Biochemist: What surface does this nanobody cover? Its target is the lactose/cellobiose-specific IIB component of a phosphotransferase system from an Erysipelotrichaceae bacterium.

Target: MNILLICAAGMTTSILVNNMRKFADPSDKISAYPLVFLSEHIQDCDVILVGPQTSHMFKVIEDEAKALGKGVAMMDPTALAKVDGAVMYQQAKDLYESLPKL

Starting nanobody: QVQLVESGGGLVQPGGSLRLSCAASRSILGVDYVGWYRQAPGKERESVASHERGAGTYYADSVKGRFTISRDNAKNTVYLQMNSLKPEDTAVYYCTTFRLRGLSASWGQGTQVTVSS

Structural biologist: A largely nonpolar patch. The target's loop residues Leu35, Val36 and Phe37 lead into a helical stretch bearing Leu38, Ser39 and Ile42, and another helix supplies His56, Met57, Val60, Ile61 and Glu64. Numbering is sequential along each chain, with no antibody scheme. All the structures and binding effects here come from prediction, and none from laboratory measurement.

Biochemist: The starting nanobody is our template, the design to beat. Take Glu52Tyr/Arg101Gln. In CDR2, Glu52 lies against the target's His56 and hydrogen-bonds to it, while Arg101 in CDR3 rests on Val60. Is this mutant predicted to bind worse than the template?

Structural biologist: Yes, worse. No reliable bound arrangement emerges, so there are no new contacts to read. A bulky tyrosine may be unable to reproduce the glutamate's hydrogen bond, but either change could be responsible.

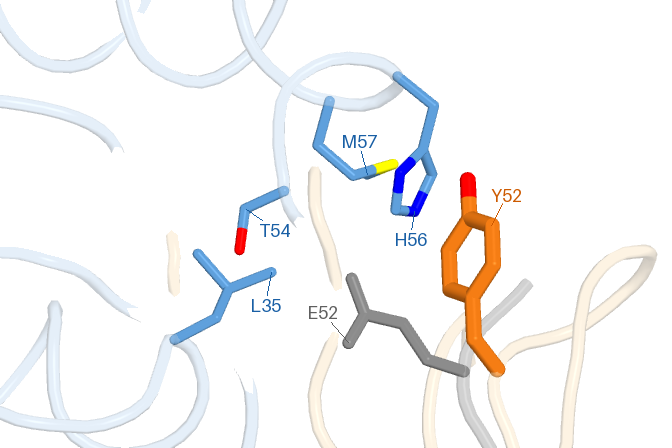
Glu52Tyr overlaid on the template's pose near the target's Leu35, His56 and Met57, with the old side chain gray, the new one orange and target residues blue. Only one of the repeated predictions is pictured each time, with dashes for its possible hydrogen bonds; the text follows the consensus of the predictions, so the two can differ.

Biochemist: In Tyr33Lys/Tyr58His, CDR1 loses a tyrosine touching the target's Val36, and CDR2 loses one against Ala9 and Gly10. What does that do to predicted affinity?

Structural biologist: It reduces it, and the nanobody's placement becomes uncertain. Lysine may be a poor substitute for a ring beside nonpolar valine, though the two changes can't be separated.

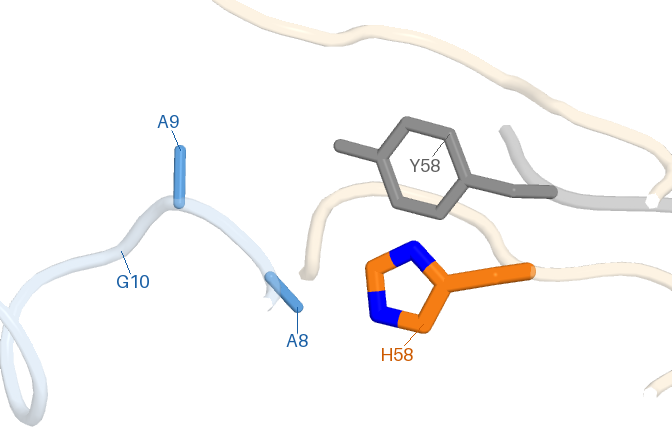
Tyr58His beside the target's Ala8, Ala9 and Gly10.

Biochemist: Consider Ser50Lys/Gly102Tyr. Ser50 in CDR2 only grazes the target's Ala9, and the backbone of Gly102 in CDR3 hydrogen-bonds to Glu64. Is modelled binding impaired?

Structural biologist: Yes, impaired, with no dependable complex. Glycine permits backbone shapes that other residues resist, so tyrosine might distort the loop. The long lysine could also be hard to accommodate.

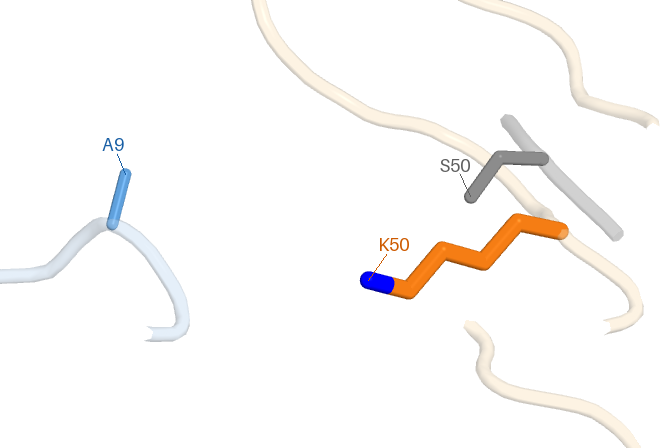
Ser50Lys near the target's Ala9.

Biochemist: Glu52Asp/Gly102Asn alters the residues bonded to the target's His56 and Glu64. Would it be expected to bind worse or better?

Structural biologist: Worse, and its position is unresolved. Aspartate keeps the charge but may fall short of His56, while asparagine might disturb the backbone facing Glu64.

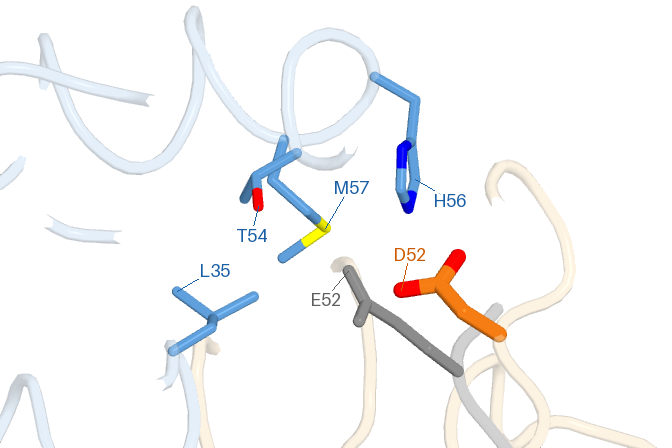
Glu52Asp near the target's Leu35, His56 and Met57.

Biochemist: Leu100Ser/Leu103Lys changes two CDR3 leucines. Leu100 nestles against the target's Met57, Val60 and Ile61, and Leu103 against Leu38, Ser39, Ile42 and Glu64. Is the mutant a worse binder in the model?

Structural biologist: Yes, it is worse, with no trustworthy docking. Both leucines cover nonpolar surface that a small hydroxyl or a charged amine would probably serve poorly, even with Glu64 nearby.

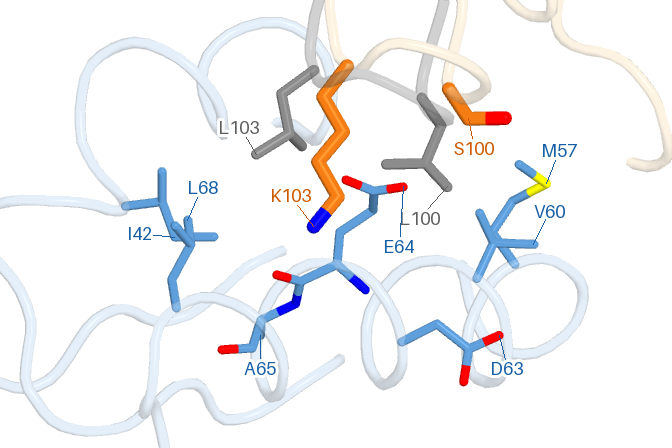
Leu100Ser/Leu103Lys overlaid on the template's pose, with the target's Ile42, Met57, Val60 and Glu64.

Biochemist: And Phe98Ile/Leu100Phe? Phe98 in CDR3 covers the target's Leu35 and Val36, and Leu100 meets Met57, Val60 and Ile61. What happens to computed affinity?

Structural biologist: It falls, and the binding mode is unclear. Both replacements are hydrophobic, so shape probably matters: isoleucine may cover too little, or the new ring may crowd the helix.

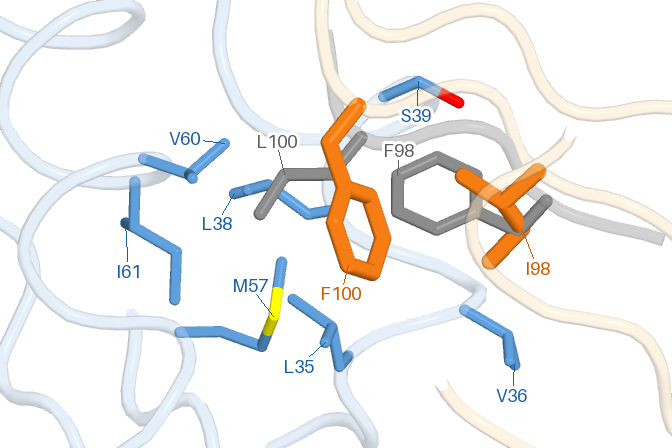
Phe98Ile/Leu100Phe among the target's Leu35, Val36, Met57, Val60 and Ile61.

Biochemist: Glu52 and Arg53 both hydrogen-bond to the target's His56, Arg53 through a backbone bond. Does Glu52Asn/Arg53Thr impair predicted binding?

Structural biologist: It does, leaving no convincing complex. Asparagine is shorter than glutamate and uncharged, and branched threonine could shift the backbone. Either might loosen the hold on His56.

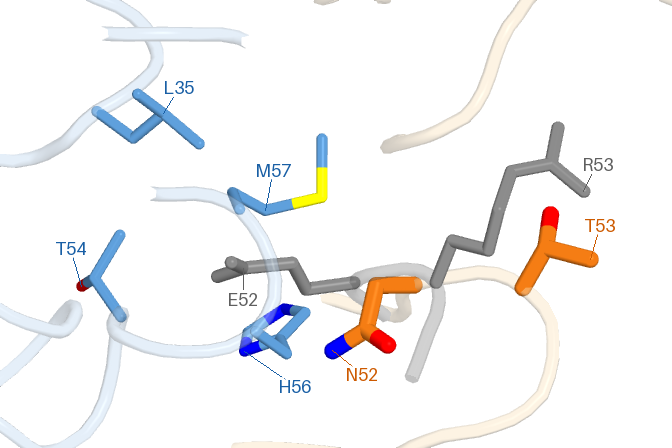
Glu52Asn/Arg53Thr overlaid on the template's pose near the target's His56 and Met57.

Biochemist: Leu100Val/Leu103Ile returns to the leucines facing the target's Met57 and Ile42 patches. Worse or better, in the model?

Structural biologist: Neither; it is about level, so the template stays. Val100 keeps the old contacts and adds the target's Leu35, while Ile103 keeps all its partners. The nanobody's Glu52 also reaches Met57, and Phe98 reaches Leu38. Aliphatic side chains of similar size seem acceptable at both positions.

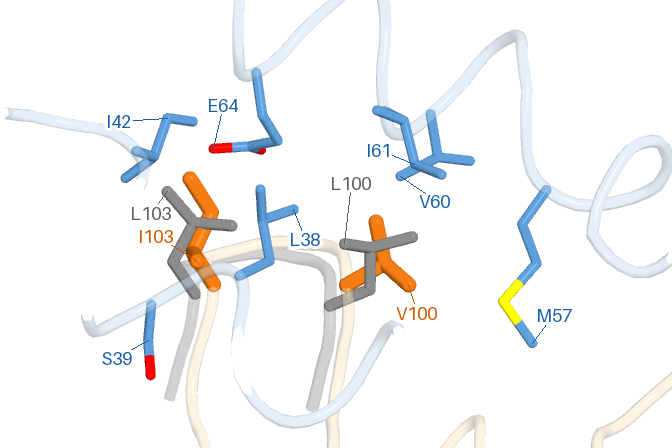
Leu100Val/Leu103Ile with the target's Leu38, Ile42, Met57, Val60 and Ile61.

Biochemist: Tyr33Arg/Tyr58Phe replaces the tyrosines at the target's Val36 and at Ala9 and Gly10. Is it predicted to be worse than the template?

Structural biologist: Yes, worse, and it can't be placed with confidence. Phenylalanine only removes a hydroxyl, so I suspect the charged arginine beside Val36, without being able to isolate it.

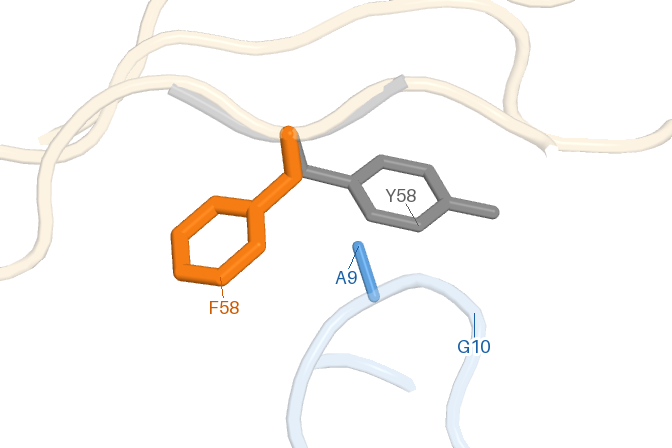
Tyr58Phe overlaid on the template's pose beside the target's Ala9 and Gly10.

Biochemist: Tyr33Arg/Thr96Glu changes the ring on the target's Val36 and a CDR3 threonine that just brushes the same valine. What is the expected effect on affinity?

Structural biologist: A reduction, with no settled orientation. Two charges now border a nonpolar side chain, and shedding their water would probably be costly.

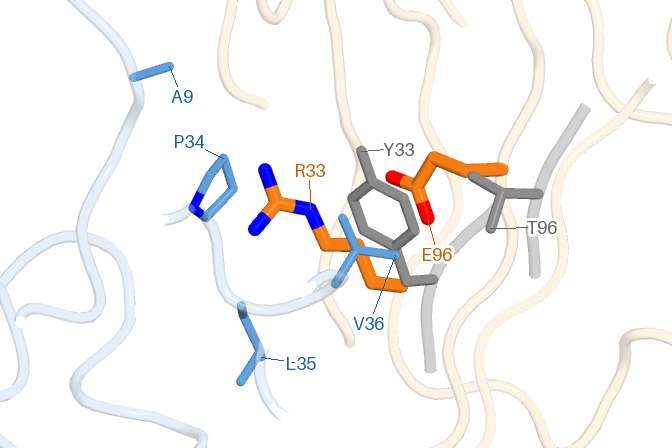
Tyr33Arg/Thr96Glu near the target's Pro34, Leu35 and Val36.

Biochemist: Then Tyr33Arg/Ala105Asp. Tyr33 rests on the target's Val36, while Ala105 in CDR3 skims Val36 and Ser39. Is computed binding impaired?

Structural biologist: Yes, and the complex is again ill defined. Every pairing with Arg33 has lost ground, which points to the arginine, although aspartate may also be repelled by the target's nearby Glu40.

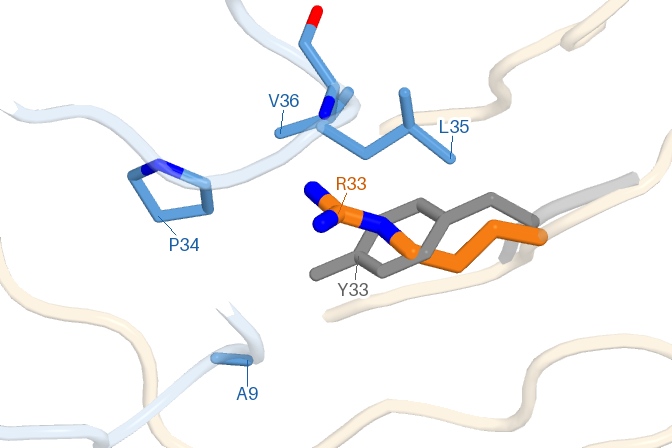
Tyr33Arg overlaid on the template's pose near the target's Pro34, Leu35 and Val36.

Biochemist: In Tyr58Trp/Ala105His, the old tyrosine lies against the target's Ala9 and Gly10, and the alanine skims Val36 and Ser39. Would predicted binding be worse or better?

Structural biologist: Far better, and this becomes the template. His105 lies against the target's Val36, Phe37 and Glu40, hydrogen-bonding to Glu40 and to the Val36 backbone. Trp58 merely grazes Ala9, and the framework's Tyr37 and Trp107 lose touch with Val36. The histidine is the likelier source of the gain, since its ring offers both a flat face and bonding nitrogens, but it isn't tested alone.

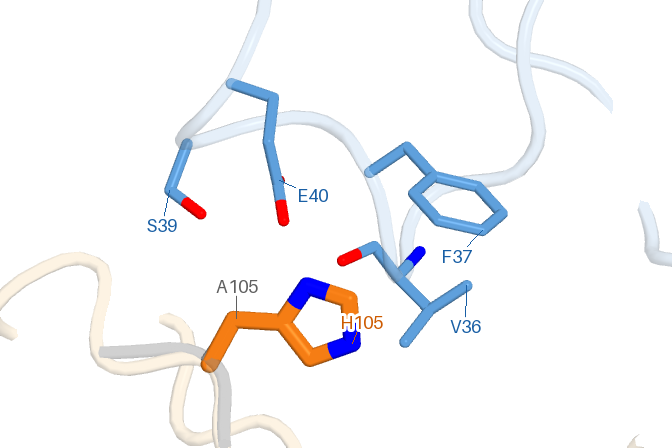
Ala105His with the target's Val36, Phe37, Ser39 and Glu40.

Biochemist: On that template comes Tyr33His/Gly54Ala. Tyr33 still touches the target's Val36, and Gly54 in CDR2 is just within reach of His56. Is the modelled binding worse?

Structural biologist: Yes, it is worse. Yet His33 keeps the Val36 contact, Ala54 settles against His56, and the nanobody's Leu100 gains Leu35. Those contacts don't explain the loss; perhaps the CDR2 turn needs glycine's flexibility.

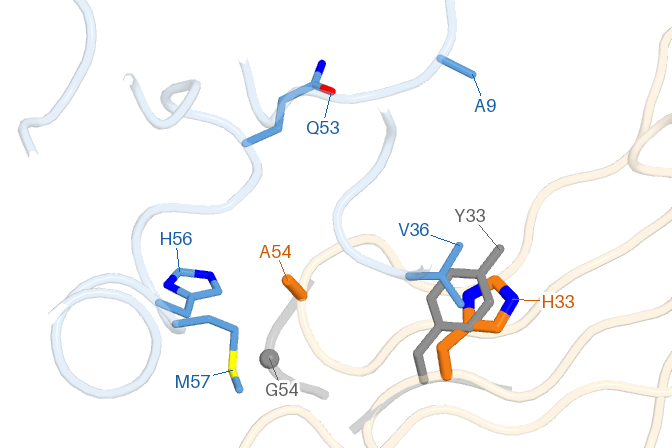
Tyr33His/Gly54Ala with the target's Val36, Gln53, His56 and Met57.

Biochemist: What does Ser50Arg/Gly54Leu do to predicted affinity? Ser50 now has no consistent partner, and Gly54 lightly touches the target's His56.

Structural biologist: It reduces it. Arg50 finds no stable partner either, while Leu54 meets His56 and Met57. Extra contact at position 54 again accompanies a loss, which fits a preference for glycine, though arginine may contribute.

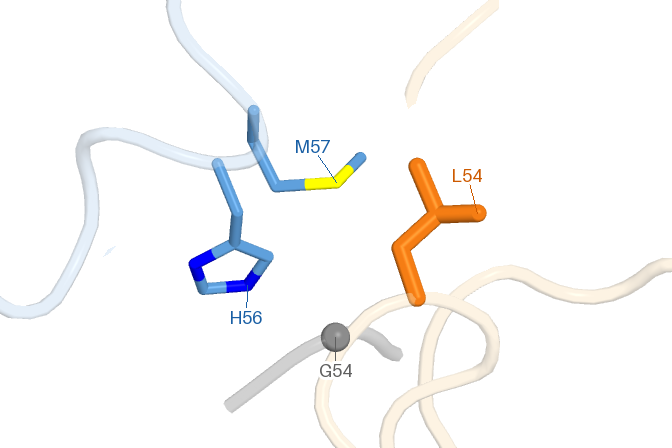
Gly54Leu beside the target's His56 and Met57.

Biochemist: Now Glu52His/Leu103His. In this template Glu52 only skirts the target's Leu35, Gln53, Thr54, His56 and Met57, while Leu103 sits against Leu38, Ser39, Ile42 and Glu64. Is binding expected to suffer?

Structural biologist: Yes, severely, and no credible bound position remains. A polar ring probably suits the Leu38 and Ile42 patch less than leucine or isoleucine does. Still, every mutant replacing Glu52 has also fared worse.

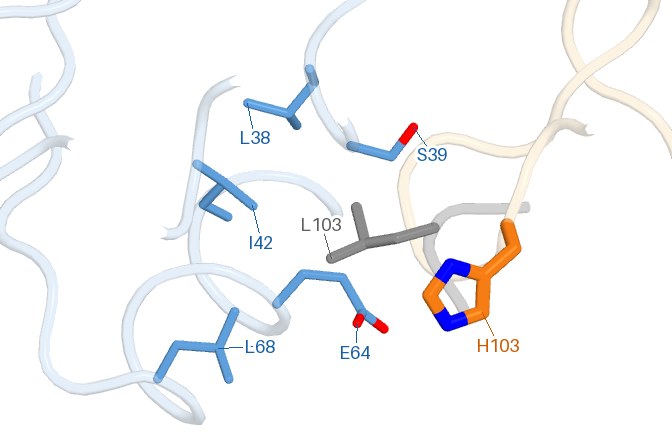
Leu103His overlaid on the template's pose, with the target's Leu38, Ser39, Ile42 and Glu64.

Biochemist: With Ala55Glu/Arg101Tyr, the CDR2 alanine has glancing contact with the target's Gln53 and His56, and the arginine lies on Val60. Worse or better by prediction?

Structural biologist: Far worse. Glu55 meets Gln53 and the nanobody's Leu100 gains Leu35, but Tyr101 only brushes Val60 and Glu64. Losing a positive charge and adding a negative one may be unfavorable against a face carrying Asp63 and Glu64.

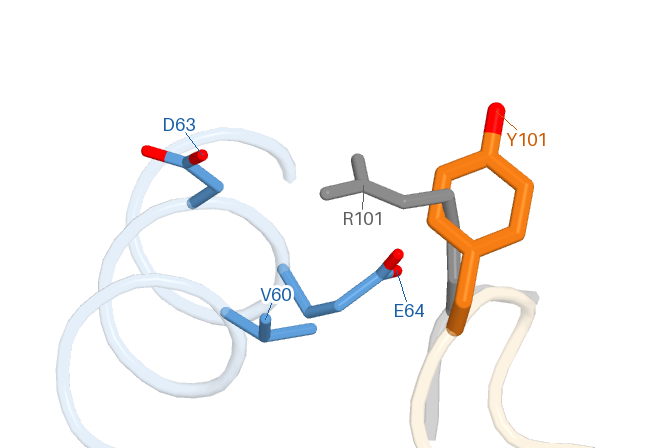
Arg101Tyr near the target's Val60, Asp63 and Glu64.

Biochemist: Tyr33His/Ala55Leu changes the ring on the target's Val36 and the alanine at the edge of Gln53 and His56. Is this mutant computed to be worse than the template?

Structural biologist: No, it is better, and both changes carry forward. His33 keeps Val36, Leu55 still only grazes Gln53 and His56, and the nanobody's Leu100 gains Leu35. So little differs that the cause is unclear. Since His33 appears in both a gain and a loss, its partner change probably matters, casting more suspicion on Gly54Ala.

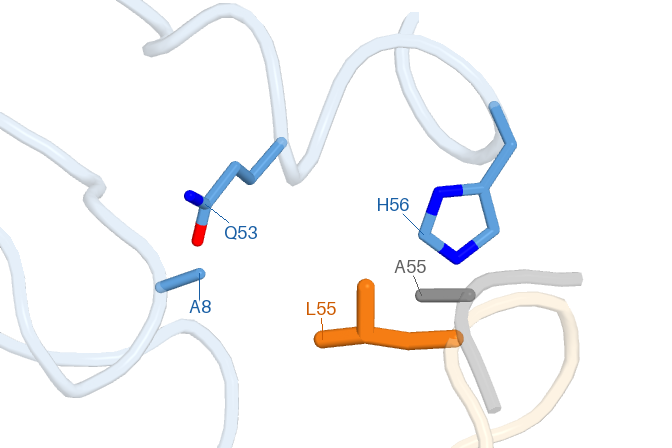
Ala55Leu near the target's Ala8, Gln53 and His56.

Biochemist: Leu29Ala/Arg99Phe involves a CDR1 residue and a CDR3 residue, neither in regular contact with the target. What does it do to modelled affinity?

Structural biologist: It raises it, making this the template. Neither new side chain engages the target consistently, so contacts offer no explanation. An indirect effect on loop shape is possible.

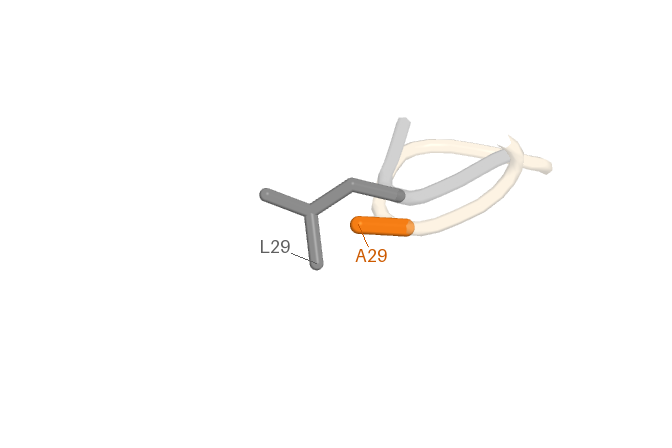
Leu29Ala, with no target residue close enough to be drawn.

Biochemist: Consider His33Tyr/His105Pro. His33 touches the target's Val36. His105 lies against Val36, Phe37 and Glu40, with hydrogen bonds to Glu40 and the Val36 backbone. Is predicted binding impaired?

Structural biologist: Yes, greatly, and the nanobody has no reliable placement. Earlier templates tolerate Tyr33, so proline is the likelier cause: it cannot donate hydrogen bonds and it constrains the backbone.

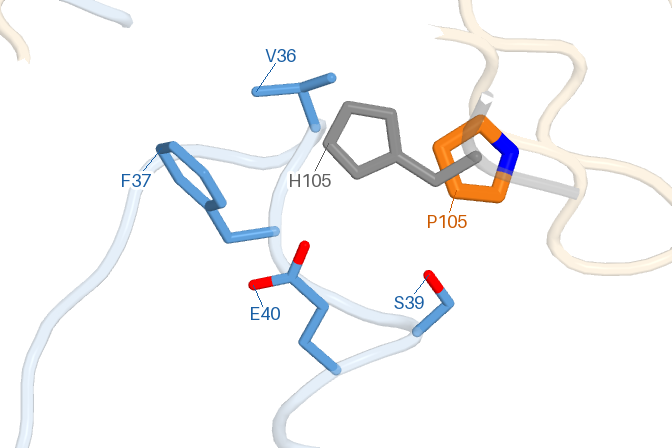
His105Pro beside the target's Val36, Phe37, Ser39 and Glu40.

Biochemist: Which design comes out best overall?

Structural biologist: The one carrying Leu29Ala/Tyr33His/Ala55Leu/Tyr58Trp/Arg99Phe/Ala105His. It is predicted to bind far better than the starting nanobody, with a confidently modelled interface.

Final nanobody: QVQLVESGGGLVQPGGSLRLSCAASRSIAGVDHVGWYRQAPGKERESVASHERGLGTWYADSVKGRFTISRDNAKNTVYLQMNSLKPEDTAVYYCTTFFLRGLSHSWGQGTQVTVSS

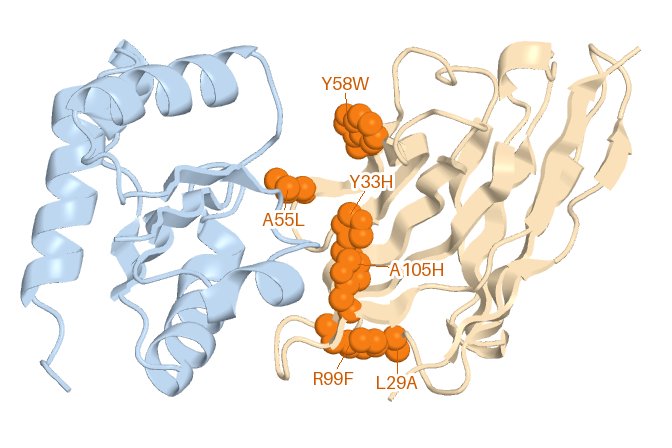
The whole final complex, with the target pale blue, the nanobody pale orange and side chains that differ from the start as orange spheres.

Biochemist: So what does this target want from a binder?

Structural biologist: The predictions favor a nonpolar CDR3 core with a few hydrogen bonds around it. The nanobody's Phe98 covers the target's Leu35 and Val36. Positions 100 and 103 suit medium aliphatic side chains, facing Met57, Val60 and Ile61 on one side and Leu38 and Ile42 on the other. Arg101 rests on Val60, the Gly102 backbone bonds to Glu64, and His105 combines ring contact with bonds to Glu40 and the Val36 backbone.

Outside CDR3, they favor an uncharged ring at position 33 against the target's Val36, and keeping Glu52 and Gly54 near His56. The nanobody's Arg53 makes a backbone bond to His56, Leu55 now lies against Gln53 and His56, Asp32 touches Met57, and the framework's Tyr37 and Trp107 flank Phe37.

They disfavor lysine or arginine at 33 or 50, polar side chains at 100 and 103, replacing the glycines at 54 and 102, proline at 105, and added negative charge at this interface. All these changes come in pairs, so each preference for a single position remains an inference.